Mutating a nanobody against a peptidase S24/S26 domain

The surface this nanobody covers is a set of strands rich in nonpolar side chains, bordered by loops carrying charged residues. It belongs to a Peptidase S24/S26A/S26B/S26C domain-containing protein from Pseudomonadota.

Target: MSGGGCSELEPYALQVKGDSMSPEFWDGCIIIIDPGAQAVNGAYVVIDYDGDTIFRQFIVEGERRYLKALNEEYPVTELTGSFNVRGIVVQRAGRRRSQHKHCV

Starting nanobody: QVQLQESGGGLVQPGGSLRLSCAASGSTSSIDVMGWYRQDPGKGRELVALIDTGGNTYYAGSVKGRFTISRDNAKNTVYLEMSSLKPEDTAVYYCNAANFGPKLSRTQFWGQGTQVTVSS

Folding the sequences together gives this model.
């Protein structure tokens, strides 16, 4: 019975690295992670798999699960071994309206 | 290795305003993002707002439009301007800072908290 202390149940920020989730989540942007949410089909996840931690879209088709990058140049990966979803991305930090665009 | 010092909490009537400040000291050159969490007794902490060095922000839905976060990068200080305060905003507000590392890792630091009480 671990976790007598405070698991990280509150949302928190991480920084995207690389272009695999572009254009929506560009390199260096800040994403908000909810570690308490369960990943469902279509959710954006931060996930440990095959010795790495990556940010992908989680796809469920029947009993099969996949990691899909939004950047089409990245291959779809089927999850066939142990994985750990650290949490789901609930939002990207950013300016709701571009400072150089749509200024009223 | 990073110390965070909050100030500006207090008692305010509903509809009032407060400005919280959080100054970072120590090994501050690596801080990528700063922000505020709040916690009622017996409840989990809620991320209220955050801001990165480029000025990109996030706000919780419960405070959007009423709270504004800003950052003075030269002073390593963030501010939370809270307006139209409601009794539901009563909480201990904690400053938080983080740096980001490889493999989507982070290291974070917490302040001691400052009480905000909204009551008539």
């Amino acid at each position: 019975m671990s976790g007598g202390g405070c698991s990280e149940l509150e949302p928190y920020a991480l920084q995207v690295k690389g272009d695999s989730m572009s254009p929506e989540f560009w390199d260096g942007c800040i994403i908000i992670i909810d570690p308490g949410a369960q990943a469902v089909n279509g959710a954006y996840v931060v996930i440990d798999y095959d010795g790495d931690t990556i940010f992908r879209q989680f796809i469920v088709e029947g009993e099969r699960r996949y990691l899909k990058a939004l950047n089409e140049e990245y291959p779809v990966t089927e999850l066939t071994g142990s994985f750990n979803v650290r949490g789901i991305v609930v939002q990207r930090a950013g300016r709701r309206r571009s400072q150089h665009k749509h200024c009223v | 290795q990073v110390q965070l010092q909050e100030s500006g909490g207090g008692l305010v009537q509903p509809g009032g305003s407060l400005r919280l400040s959080c100054a970072a000291s120590g090994s501050t050159s690596s801080i990528d993002v700063m922000g505020w969490y709040r916690q009622d007794p017996g409840k989990g902490r809620e991320l209220v707002a955050l801001i990165d060095t480029g000025g990109n922000t996030y706000y919780a839905g419960s405070v959007k439009g009423r709270f504004t976060i800003s950052r003075d990068n030269a002073k390593n200080t963030v501010y939370l301007e809270m307006s139209s305060l409601k009794p539901e905003d009563t909480a201990v507000y904690y400053c938080n800072a983080a740096n980001f590392g490889p493999k989507l890792s982070r290291t974070q630091f917490w302040g001691q908290g400052t009480q905000v009480t909204v009551s008539s």

All structures, and all verdicts on whether binding gains, loses or holds, are computed rather than measured. Numbering is sequential along each chain, not by an antibody scheme. Each step mutates the nanobody that is best so far, called the reference.

1. What does p.Gly54Arg/p.Asn56Tyr do in CDR2? Result: Predicted affinity increases. Arg54 hydrogen-bonds to the backbone of target Gly28, replacing the glycine's backbone bond to target Arg95. Tyr56 keeps the asparagine's contacts with target Ala93 and Gly94, adds Trp26 and Arg95, and hydrogen-bonds to the latter. The ring plausibly covers more of this loop surface, though either mutation could be responsible. Both enter the reference.

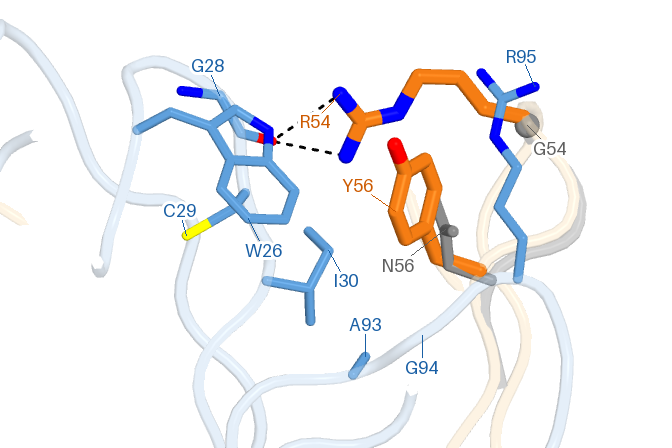
p.Gly54Arg/p.Asn56Tyr near target Trp26, Gly28 and Arg95, with old side chains gray, new ones orange and target residues blue. Each close-up shows one of several predicted models, with close polar atoms joined by dashes; the discussion ignores those that don't recur across predictions.

2. How does p.Asp52Thr/p.Gly55Arg fare in CDR2? Result: Predicted binding is much weaker. Thr52 lies against target Ile30, as the aspartate did, while Arg55 finds no stable partner. Nanobody Arg54 loses its bond to target Gly28, so the loop may be disturbed. The reference stands.

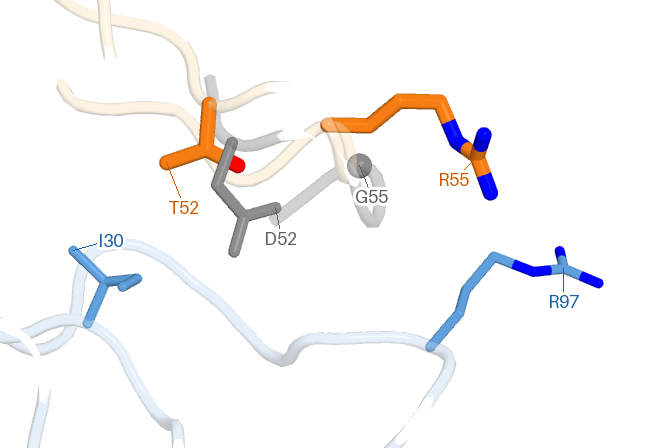
p.Asp52Thr/p.Gly55Arg with target Ile30 and Arg97.

3. What follows from p.Thr57Glu/p.Leu104Tyr, in CDR2 and CDR3 respectively? Result: The predicted effect is positive. Glu57 keeps the backbone pairing with target Gly94 and trades the threonine's other hydrogen bonds for a salt bridge to target Arg96. Tyr104 retains the leucine's contacts with target Val46, Thr53, Ile54 and Phe55, adds Leu14, Val16 and Lys17, and hydrogen-bonds to the Lys17 backbone and Arg86. A ring with a polar tip appears to suit this largely nonpolar patch. Both mutations are carried forward.

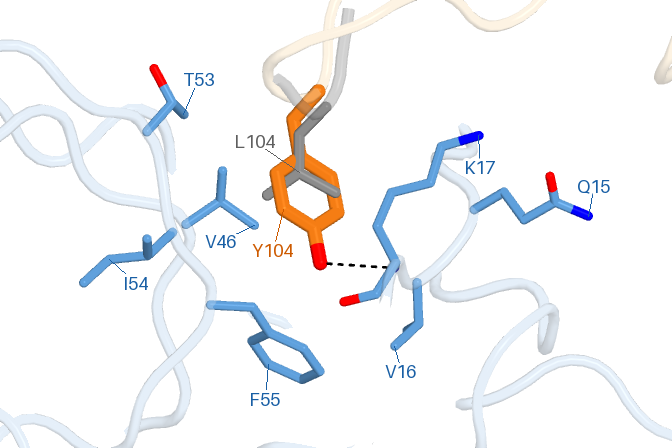
p.Leu104Tyr among target Val16, Lys17, Val46, Thr53, Ile54 and Phe55.

4. What about p.Leu50Pro/p.Ala98Val, in CDR2 and CDR3? Result: This is a better predicted binder. Pro50 keeps the leucine's contact with target Ala13 but gives up Ile32, and position 98 has no lasting target contact before or after. The contacts do not explain the gain. This design becomes the reference.

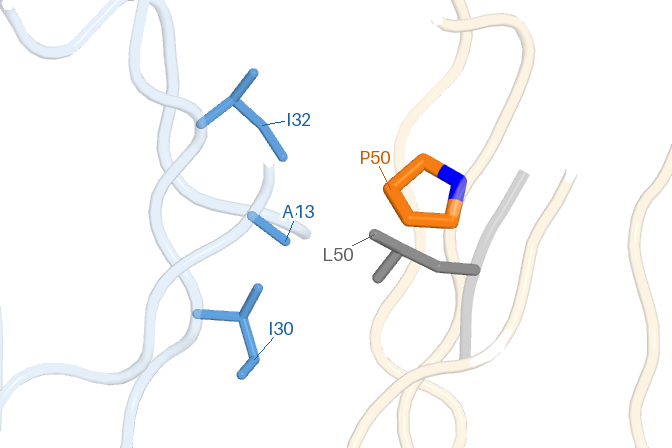
p.Leu50Pro beside target Ala13, Ile30 and Ile32.

5. How does p.Tyr58Leu/p.Tyr59Ile affect CDR2? Result: Predicted affinity decreases. Leu58 adds target Arg92, Ala93 and His100 to the tyrosine's Ile32 and Gln91, but Ile59 cannot make the hydroxyl's kind of hydrogen bond, and the link to target Arg96 goes. Nanobody Tyr56 also leaves target Trp26, Ala93 and Gly94, which may outweigh the new contacts. Neither mutation is kept.

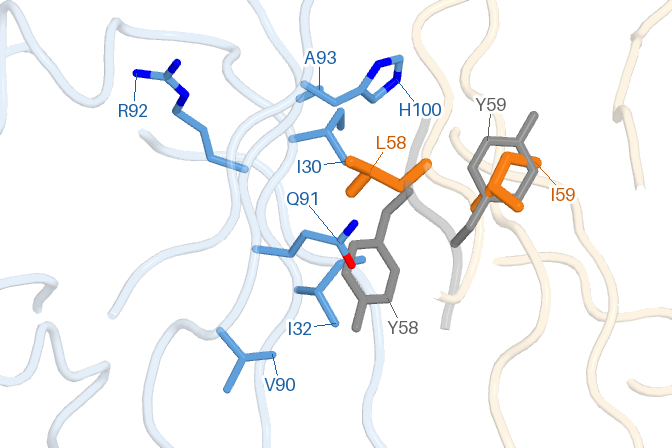
p.Tyr58Leu/p.Tyr59Ile near target Ile32, Gln91, Arg92, Ala93 and His100.

6. What happens with p.Asp52Gln/p.Phe100Leu, in CDR2 and CDR3? Result: The predicted effect is strongly negative. In the reference, Asp52 touches target Ile30, and Phe100 spans target Ala13, Leu14, Gln15 and Ile30. The variant cannot be placed reliably, so its contacts are unknown. It is set aside.

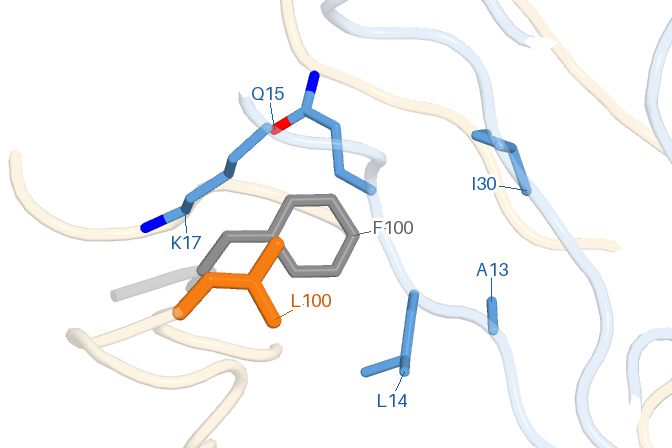
p.Phe100Leu with target Ala13, Leu14, Gln15 and Ile30.

7. And p.Gly55Tyr/p.Phe100Leu? Result: Predicted binding is weaker. Tyr55, like the glycine, only grazes the target. Of the phenylalanine's partners, Leu100 keeps just target Leu14, suggesting that a broad ring is needed to span these strands. The loss is smaller than in step 6, hinting that Gln52 adds harm there. The reference stays.

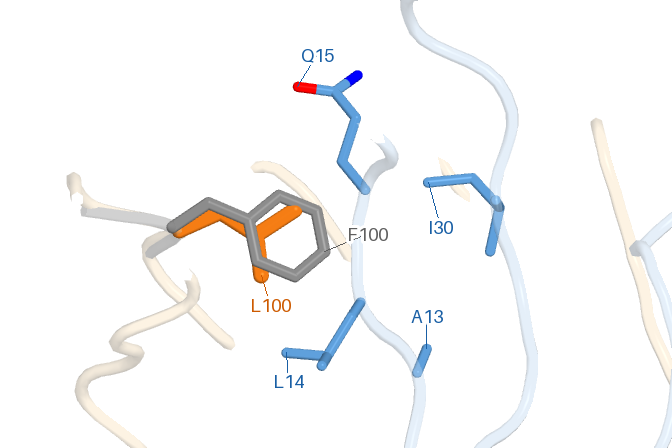
p.Phe100Leu against target Ala13, Leu14, Gln15 and Ile30.

8. How does p.Asp52Tyr/p.Tyr104His compare? Result: It is a much poorer predicted binder, with no dependable binding geometry. A bulky ring at 52 may crowd target Ile30, and the smaller, more polar histidine may fill the Tyr104 site poorly, but neither idea can be checked. Both mutations are dropped.

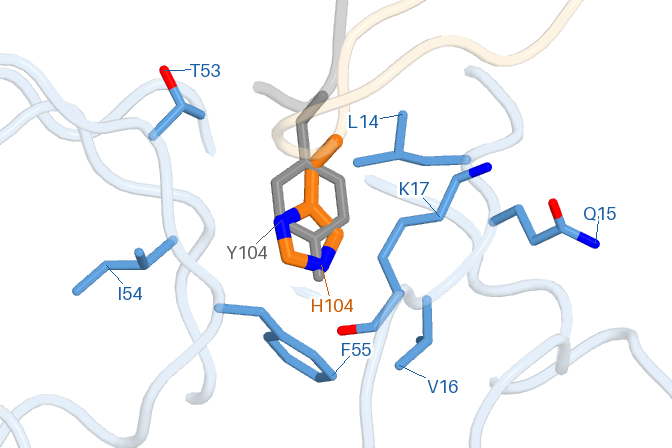
p.Tyr104His near target Leu14, Val16, Lys17, Thr53 and Phe55.

9. What is the effect of p.Glu57Ile/p.Tyr104Leu? Result: Predicted affinity decreases. Ile57 holds the backbone pairing with target Gly94 but loses Arg96. Leu104 reaches only target Leu14, Thr53 and Ile54, without the tyrosine's hydrogen bonds. This fits a role for Tyr104 in step 3, though position 57 changes both times. The reference is unchanged.

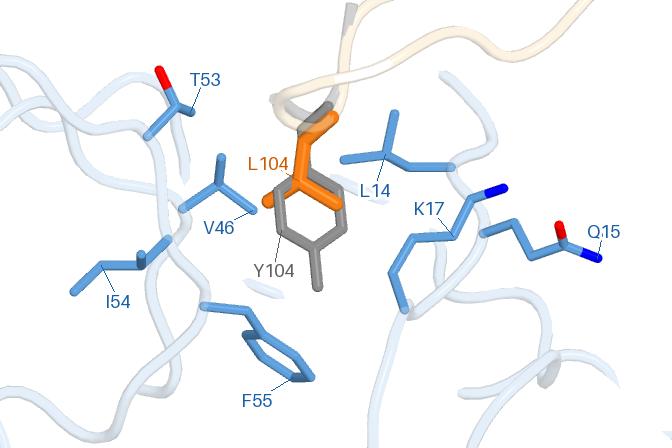
p.Tyr104Leu with target Leu14, Lys17, Thr53 and Ile54.

10. Where does p.Gly55Gln/p.Glu57Leu lead? Result: Predicted binding is about the same. Gln55 remains at the fringe of the interface. Leu57 loses the salt bridge but still rests on target Arg96 and pairs with Gly94, while nanobody Arg45 and Arg54 gain contacts with target Glu10 and Arg95, respectively. The salt bridge therefore seems dispensable here. The reference is retained.

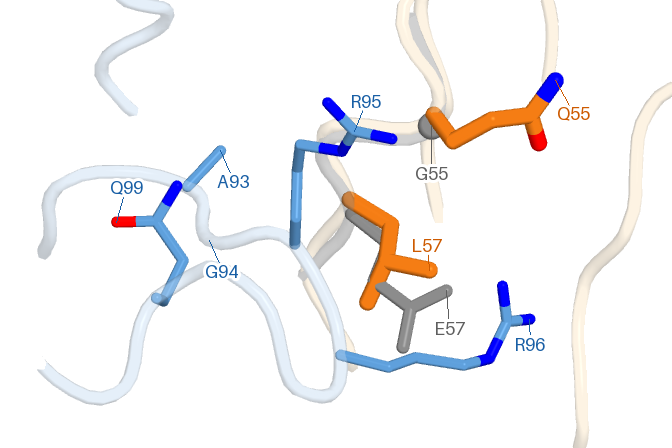
p.Gly55Gln/p.Glu57Leu beside target Gly94, Arg95 and Arg96.

11. What comes of p.Tyr58Ile/p.Tyr104Trp? Result: The predicted effect is negative. Ile58 touches more target residues, including Ile30 and Ile31, but Trp104 loses target Leu14, Ile54 and the bond to the Lys17 backbone. The nanobody shifts, its Glu57 unpairing from target Gly94 and its Tyr56 leaving Trp26. The new shapes seem to fit only at the expense of neighbouring contacts, and neither is adopted.

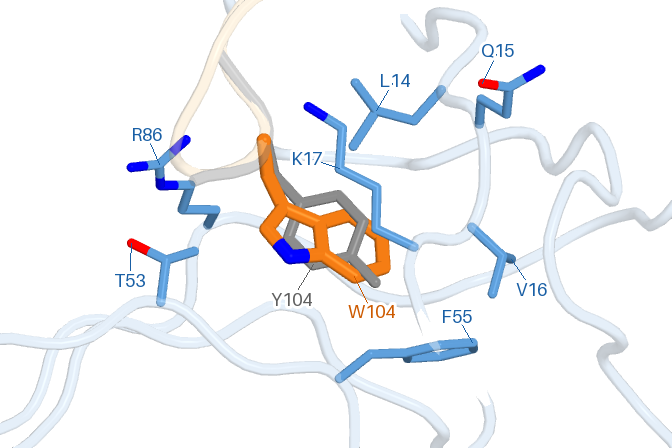
p.Tyr104Trp among target Val16, Lys17, Thr53, Phe55 and Arg86.

12. How does p.Lys103Tyr/p.Tyr104Asp fare in CDR3? Result: Predicted affinity decreases sharply. Tyr103 lacks the lysine's hydrogen bond to the backbone of target Gly51, and Asp104 merely brushes target Lys17 and Thr53. A short, charged side chain is probably ill suited to the nonpolar patch that the tyrosine covers. The reference holds.

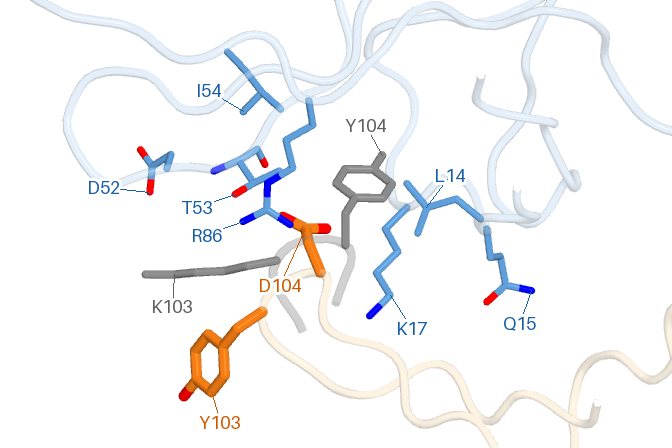
p.Lys103Tyr/p.Tyr104Asp near target Lys17, Asp52, Thr53 and Ile54.

13. What does p.Asp52Arg/p.Tyr104Ser do? Result: Predicted binding is far weaker, and no trustworthy complex emerges. Arginine reverses the charge next to target Ile30, and serine is presumably too small to stand in for the ring at 104. Their shares of the loss cannot be separated, and neither is kept.

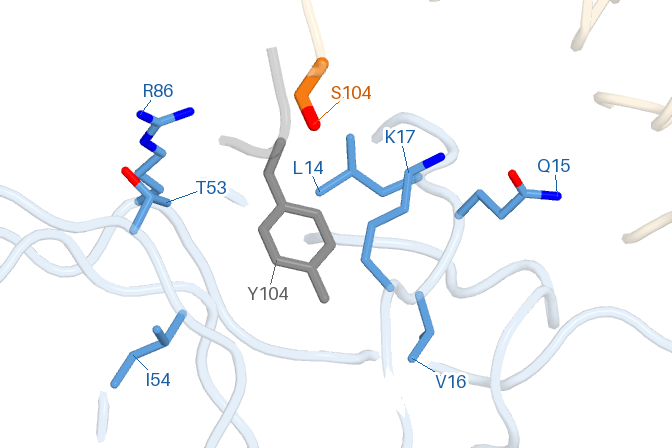
p.Tyr104Ser laid onto the reference pose, with target Leu14, Val16, Lys17 and Thr53.

14. What about p.Pro50Tyr/p.Tyr59Trp in CDR2? Result: This is a far poorer predicted binder. Tyr50 touches target Ala13, just as the proline does. Trp59 exchanges the hydrogen bond to target Arg96 for contact with Arg97 and His100, and nanobody Arg106 leaves target Leu14. These changes hardly account for so large a drop. The reference remains.

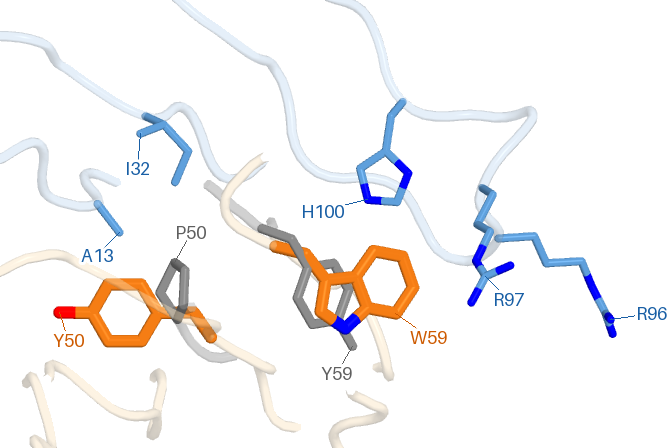
p.Pro50Tyr/p.Tyr59Trp with target Ala13, Arg96, Arg97 and His100.

15. How does p.Glu57Tyr/p.Phe100Val compare? Result: The predicted effect is strongly negative. Tyr57 loses the salt bridge but gains contacts with target Arg95, Arg97 and His100. Val100 keeps target Leu14 and picks up Lys17 while giving up Ala13, Gln15 and Ile30, and nanobody Tyr37 loses its bond to target Pro11. As in step 7, losing the ring at 100 is a likely cause. The variant is dropped.

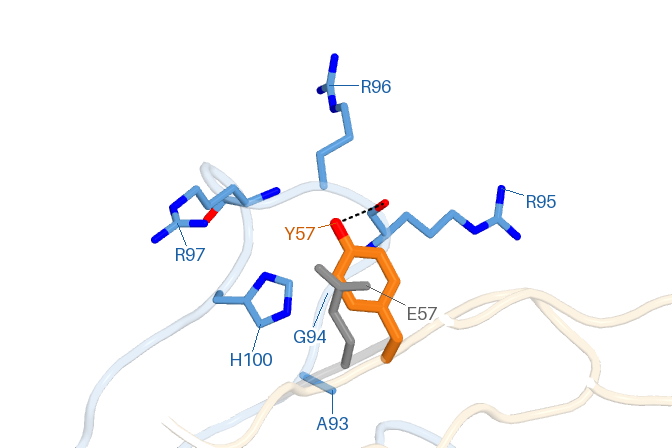
p.Glu57Tyr beside target Gly94, Arg95, Arg96, Arg97 and His100.

16. What follows from p.Glu57His/p.Tyr59Gly? Result: Predicted binding is weaker. His57 keeps only the backbone pairing with target Gly94, and Gly59 has no stable contact. Both positions let go of target Arg96, which plausibly explains the decline. The reference stands.

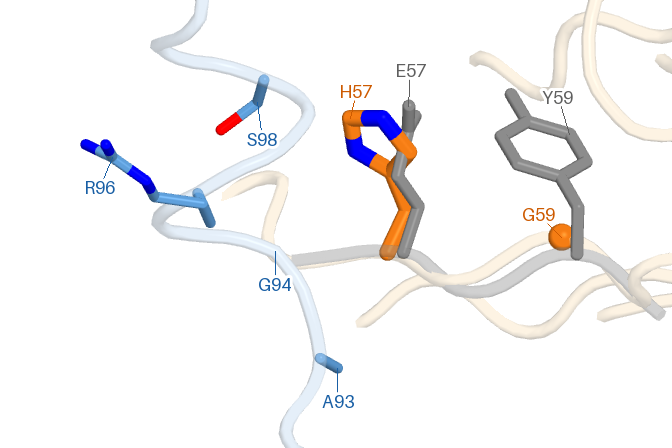
p.Glu57His/p.Tyr59Gly near target Gly94 and Arg96.

The best design overall comes from step 4 and carries p.Leu50Pro/p.Gly54Arg/p.Asn56Tyr/p.Thr57Glu/p.Ala98Val/p.Leu104Tyr. Its predicted binding is far stronger than that of the starting nanobody, and its interface is modelled with confidence.

Final nanobody: QVQLQESGGGLVQPGGSLRLSCAASGSTSSIDVMGWYRQDPGKGRELVAPIDTRGYEYYAGSVKGRFTISRDNAKNTVYLEMSSLKPEDTAVYYCNAVNFGPKYSRTQFWGQGTQVTVSS

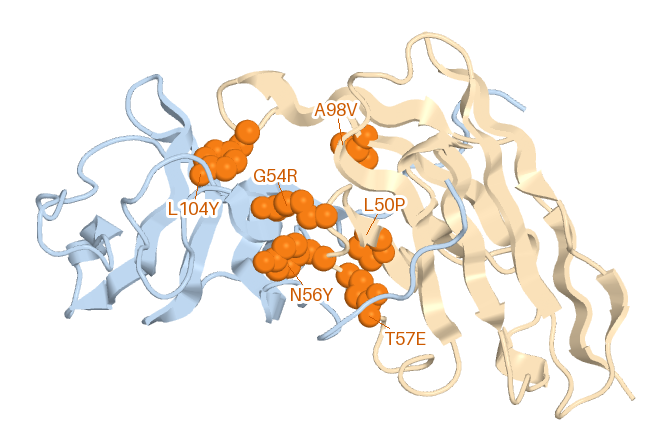
The final complex, with the target pale blue, the nanobody pale orange and side chains that differ from the start as orange spheres.

For this target, the predictions favor two aromatic anchors in CDR3: Phe100 across target Ala13 to Gln15 and Ile30, and Tyr104 on the patch around target Val46 and Phe55, bonded to the Lys17 backbone. In CDR2 they favor Arg54 reaching target Gly28, Tyr56 on target Trp26 and Ala93 to Arg95, Tyr58 on target Ile32 and Gln91, and Tyr59 bonded to target Arg96. Position 57 appears to need backbone pairing with target Gly94 and a side chain resting on Arg96, whether glutamate or leucine. Pro50 and Val98 are favored together, for unclear reasons.

The predictions disfavor replacing Asp52, which accompanies a large loss every time, as well as smaller side chains at 100 and anything tried in place of Tyr104. Larger residues at 55 add no firm contact. Because the mutations all come in pairs, each single-position preference remains an inference.